User: An exposed tryptophan beside the active-site cysteines marks this site on bacterial thioredoxin. What does a 70-residue minibinder do there?

Target: MSAAGSSETSGSSTVAVTDDSFSQDVLSSSTPVLVDFWATWCGPCKMVAPVLEEIAAEKAGALTVAKLDVDENPATARDFQVVSIPTMILFKDGEPVKRIVGAKGKAALLRELSDIV

Starting binder: QKMRELFLRNYEEYREKMRAYYRENKEEYLRVARKVDEGKIGELSDEQWDIYDKLWTYEQYEKLLKARQQ

Here is the predicted structure of the unmutated complex.
Amino acid sequence: MSAAGSSETSGSSTVAVTDDSFSQDVLSSSTPVLVDFWATWCGPCKMVAPVLEEIAAEKAGALTVAKLDVDENPATARDFQVVSIPTMILFKDGEPVKRIVGAKGKAALLRELSDIV
Amino acid sequence: QKMRELFLRNYEEYREKMRAYYRENKEEYLRVARKVDEGKIGELSDEQWDIYDKLWTYEQYEKLLKARQQ
Repeated sequence: MSAAGSSETSGSSTVAVTDDSFSQDVLSSSTPVLVDFWATWCGPCKMVAPVLEEIAAEKAGALTVAKLDVDENPATARDFQVVSIPTMILFKDGEPVKRIVGAKGKAALLRELSDIV
Repeated sequence: QKMRELFLRNYEEYREKMRAYYRENKEEYLRVARKVDEGKIGELSDEQWDIYDKLWTYEQYEKLLKARQQ
């Protein structure tokens, strides 16, 4: 799907994070960070990707949307007990404060996030 | 690929529930999958997102099982 490649294009609103960068980019962030745990073989993950780009653009400055490839970064996926994908975890002040399991559309994701952003 | 196999192994305990769900929702799943192929994800209801998420995973699990038999 052509929209699924938006994370690879210049000007993407989501940011990639890794096992090595997670502490700095997510846990030490001054804004809440929604972390999308995904993989290239995961169809529903690719469906959610453009939805996350829209949310990231709309919430810039109030929310950071990060993406973590679980095949390349298995340690972080293990540390947060991610057992299915997509899984999105909202971090605030270094703590996981909300877990969203499964692919959801924009309205549903915004409802899940509404009490924090 | 190790994470894919781990996730699918953890899926097995839900297999019977998803087989019944698949039987009840297969035609709606196929309609949703067609909308996805056409790039029309903005038209999906919350229920259609849920159907796609669950039954895509079920299909991957079934494909994995068939590959092991070969």

Expert: Every structure and binding outcome here is computed, not measured. That tryptophan, target W41, meets R4 and F7 from the binder's first helix and W56 from its second. Binder V36, I41, W49 and Y52 gather around target M47. Binder D53 hydrogen-bonds to the backbone of target A103, and binder D46 forms a salt bridge with target R111.

User: What does the substitution F7Y do?

Expert: It underperforms the starting design in silico. Binder F7 nestles among target W41, V70, V82, V83, S84 and I85. Tyrosine keeps only S84, and binder M3 loses target P74. The added hydroxyl probably fits poorly in this largely nonpolar hollow.

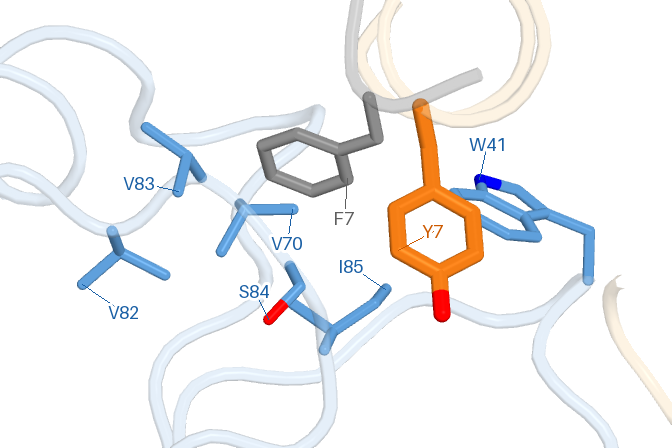
F7Y beside target W41, V70 and V82 to I85, with the old side chain gray, the new one orange and target residues blue. Each close-up shows one of several predicted models, with close polar atoms joined by dashes; only those that persist from model to model count as bonds in the text.

User: And W49S, in the second helix?

Expert: This step underperforms by a wide margin, with no reliable binding pose predicted. Binder W49 spans target M47, V48, V51, A103, K104 and G105, a surface that serine is presumably too small to cover.

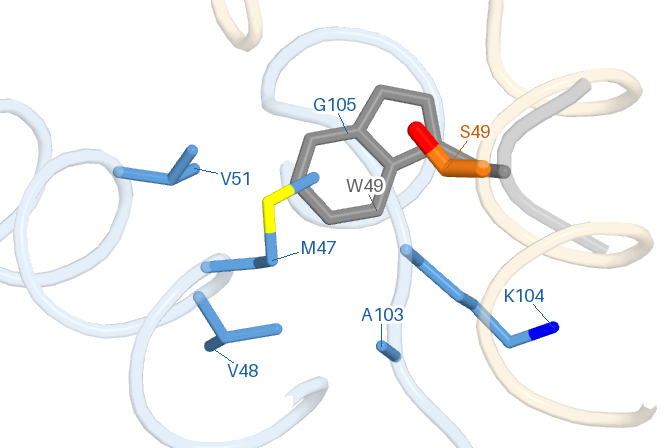
W49S overlaid on the earlier pose, with target M47, V48, V51 and A103 to G105.

User: What about Y52F?

Expert: It far outperforms the start in silico and becomes the best design so far. Either ring rests against target P44 and M47 from the second helix, so those contacts don't explain the gain. Shedding the hydroxyl may make the ring easier to bury against these nonpolar residues.

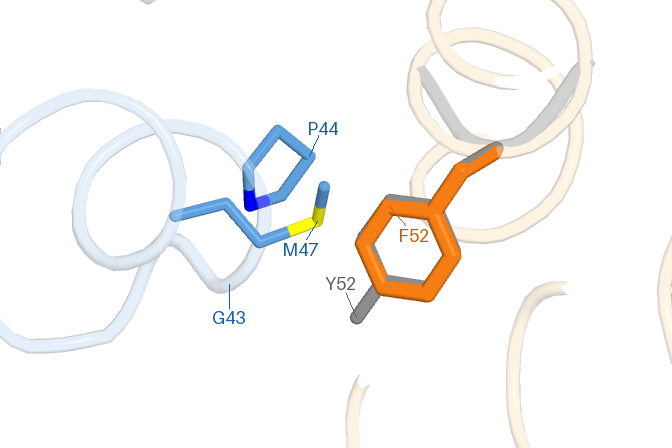
Y52F beside target G43, P44 and M47.

User: With F52 in place, how does F7V/I41H/D53N/Y61T fare?

Expert: It underperforms heavily, and the binder cannot be placed with confidence. Beforehand, binder F7 fills its hollow, loop residue I41 touches target M47, D53 bonds to target A103, and Y61 grazes target W41. Shrinking F7 is a plausible cause, but the substitutions can't be separated.

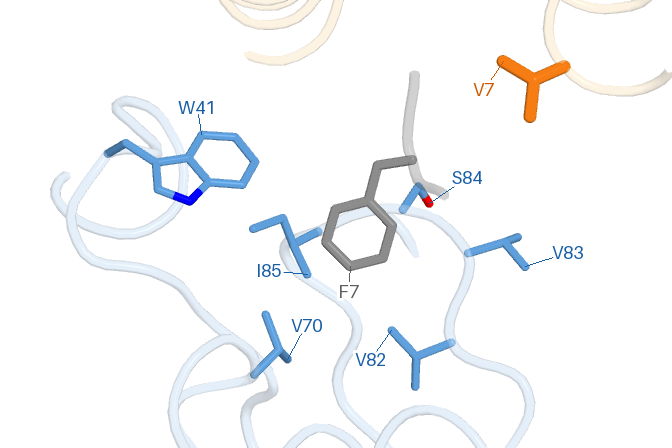
F7V overlaid on the earlier pose, with target W41, V70 and V82 to I85.

User: What happens with R4K?

Expert: In silico it greatly underperforms the best design so far. Lysine still touches target W41, and binder W56 regains contact there. However, binder M3 loses target P74, and binder N10 loses the packing and backbone hydrogen bond it now has with target V83. Arginine's broad, flat tip may seat the first helix in a way that charge alone cannot.

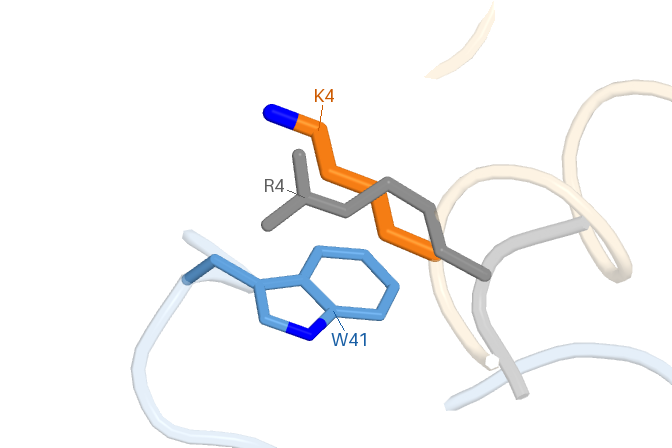
R4K beside target W41.

User: And W56N?

Expert: This substitution outperforms in silico and is carried forward. Binder W56 lies against target C42, G43 and P44, whereas asparagine touches only P44. Meanwhile binder M3 reaches target A77, and binder Q60 hydrogen-bonds to the backbone of target W41. A smaller side chain may let the helices settle better around the active site.

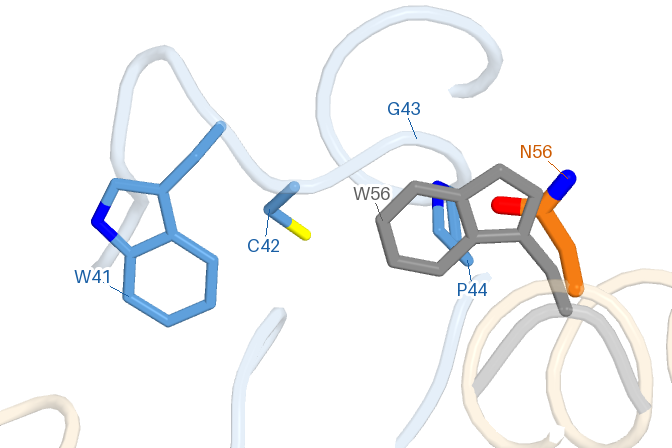
W56N beside target W41, C42, G43 and P44.

User: How does F7Y/V32I/D50E/Q60E compare with that design?

Expert: It underperforms severely, leaving no dependable predicted pose. Binder V32 and D50 have no lasting target contact beforehand, while F7 occupies the hollow and Q60 bonds to target W41. F7Y is already unfavorable alone and likely contributes, though its share is unknown.

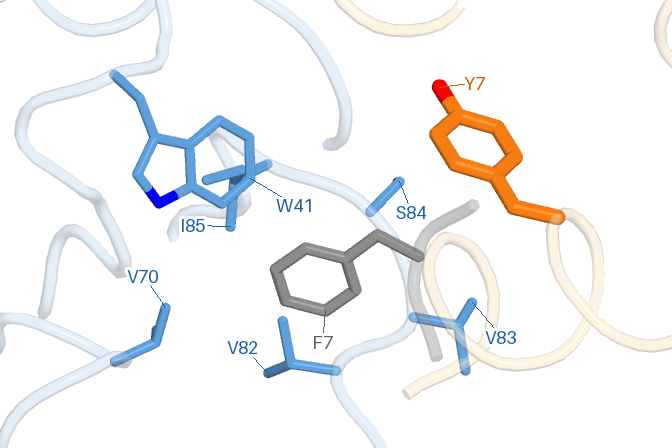
F7Y overlaid on the earlier pose, with target W41, V70 and V82 to I85.

User: What does K2S do at the binder's N-terminal end?

Expert: It comes out about level in silico and isn't kept. Neither side chain holds on to the target. Binder Q1 gains a backbone hydrogen bond with target R78, without evident benefit.

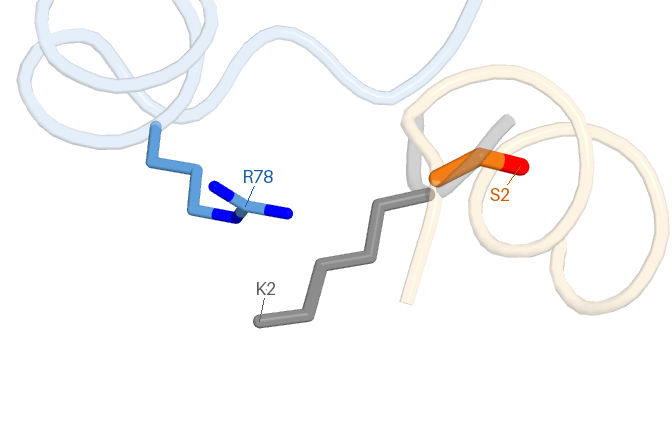
K2S with target R78.

User: What about W49K?

Expert: Lysine far underperforms tryptophan, and no convincing complex is predicted. A flexible, charged chain seems no better than serine at replacing the broad ring between target M47, V48, V51 and the A103 to G105 loop.

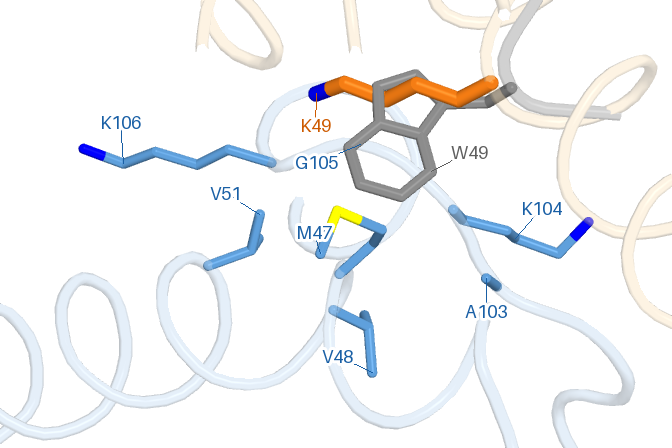
W49K overlaid on the earlier pose, with target M47, V48, V51 and A103 to K106.

User: And Q60E by itself?

Expert: It roughly matches the best design so far in silico, so that design stands. Glutamate gives up the second helix's hydrogen bond to the backbone of target W41, suggesting that this bond adds little.

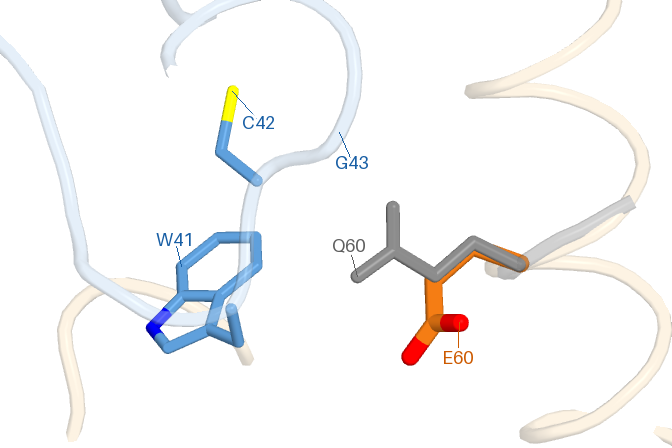
Q60E with target W41, C42 and G43.

User: How does F7L fare?

Expert: Leucine underperforms in silico. It retains target W41, V83, S84 and I85 but misses V70 and V82, and binder M3 loses target P74. Being nonpolar is apparently not enough without phenylalanine's reach and shape.

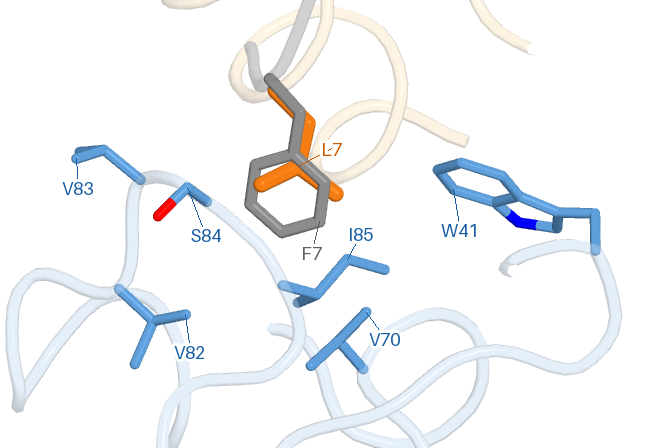
F7L beside target W41, V70 and V82 to I85.

User: And F7S?

Expert: This step underperforms drastically, with the predicted placement left uncertain. Small, polar serine would leave the hollow between target W41, V70 and the V82 to I85 loop mostly empty.

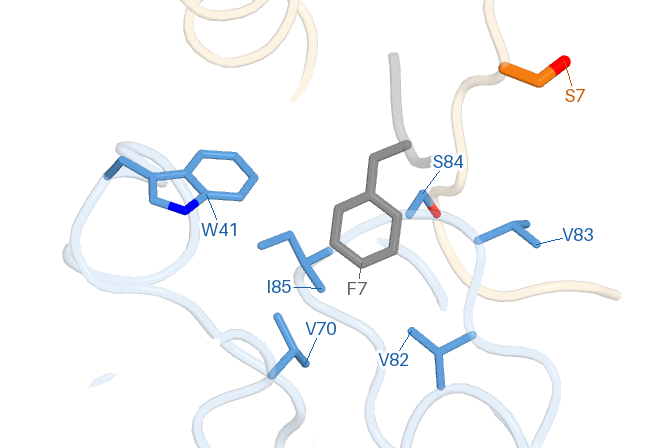
F7S overlaid on the earlier pose, with target W41, V70 and V82 to I85.

User: What comes of R4K/N10D/V36T/D53H?

Expert: The combination strongly underperforms in silico and yields no trustworthy pose. Each substitution alters an interface residue: binder R4 on target W41, N10 on target V83, V36 on target M47, and D53 on target G102 and A103. R4K is costly alone, so the others can't be judged from this step.

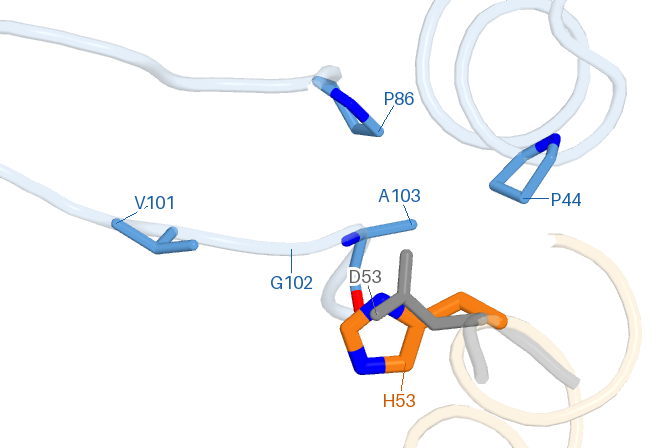
D53H overlaid on the earlier pose, with target P44, P86 and V101 to A103.

User: What does K2W do?

Expert: It underperforms by a large margin in silico. Unlike lysine, tryptophan leans on target P74 and R78, while binder M3 loses target A77. The bulky ring may disturb its neighbor's seating, but the contacts don't account for so large a drop.

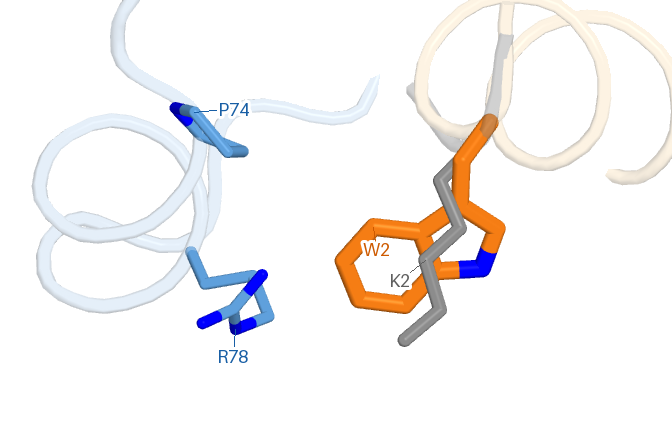
K2W beside target P74 and R78.

User: And K2S/L6F/E12M/Q60E?

Expert: Together they outperform the best design so far in silico, and all are kept. In the first helix, binder L6 only brushes target V82, whereas F6 sits against target V83. Binder positions 2 and 12 stay clear of the target, E60 merely skims target W41 where Q60 makes a hydrogen bond, and binder M3 loses target A77. K2S and Q60E are each neutral alone, which makes F6's packing a plausible source of the gain, but no step isolates L6F or E12M.

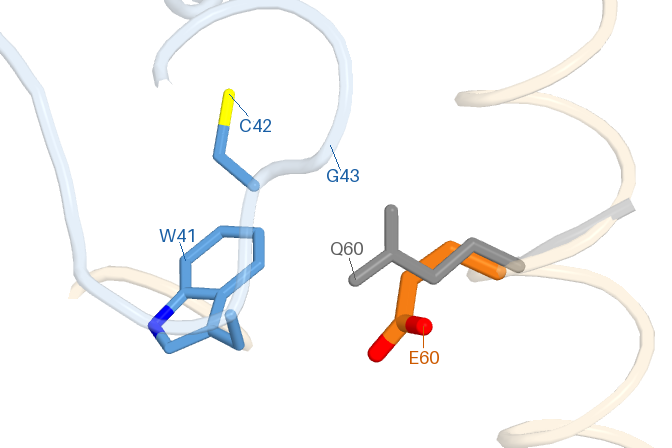
Q60E with target W41, C42 and G43.

User: From there, what about E62L?

Expert: It sharply underperforms in silico. Neither residue at this second-helix position steadily touches the target, yet binder N10 loses its packing and backbone hydrogen bond with target V83. The effect is presumably indirect, perhaps a shift between the helices.

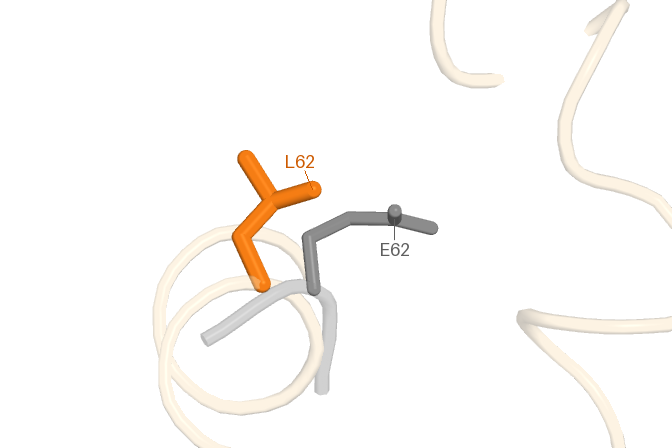
E62L, with no target residue near enough to be drawn.

User: Which design comes out best overall?

Expert: The one carrying K2S/L6F/E12M/Y52F/W56N/Q60E, which far outperforms the start in silico and has a confidently predicted interface.

Final binder: QSMREFFLRNYMEYREKMRAYYRENKEEYLRVARKVDEGKIGELSDEQWDIFDKLNTYEEYEKLLKARQQ

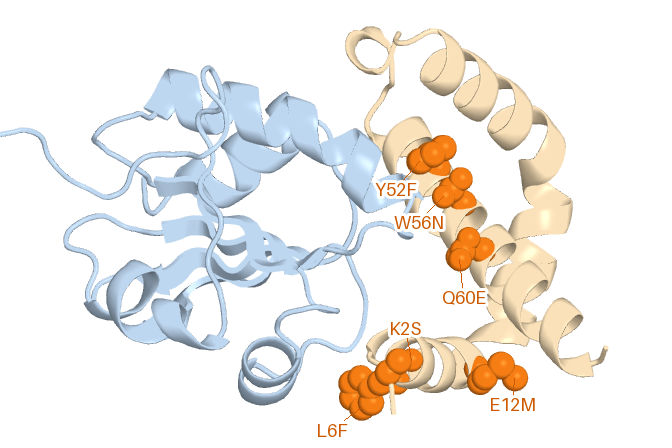
The final complex, with the target pale blue, the binder pale orange and side chains that differ from the start as orange spheres.

User: So what does this target want from a binder?

Expert: The predictions favor two aromatic anchors: binder F7 in the hollow formed by target W41, V70 and V82 to I85, and binder W49 across target M47, V48, V51 and A103 to G105. They also prefer arginine to lysine at binder position 4 against target W41, phenylalanine to tyrosine at 52 against target P44 and M47, and asparagine to tryptophan at 56 beside target P44.

The favored design also has binder F6 and N10 on target V83, D53 bonded to the backbone of target A103, and D46 paired with target R111, though none of these is tested alone.

The predictions argue against shrinking either anchor or making it more polar, and against tryptophan at binder position 2 or leucine at 62. Snug nonpolar packing appears to matter more here than simply touching more of the target.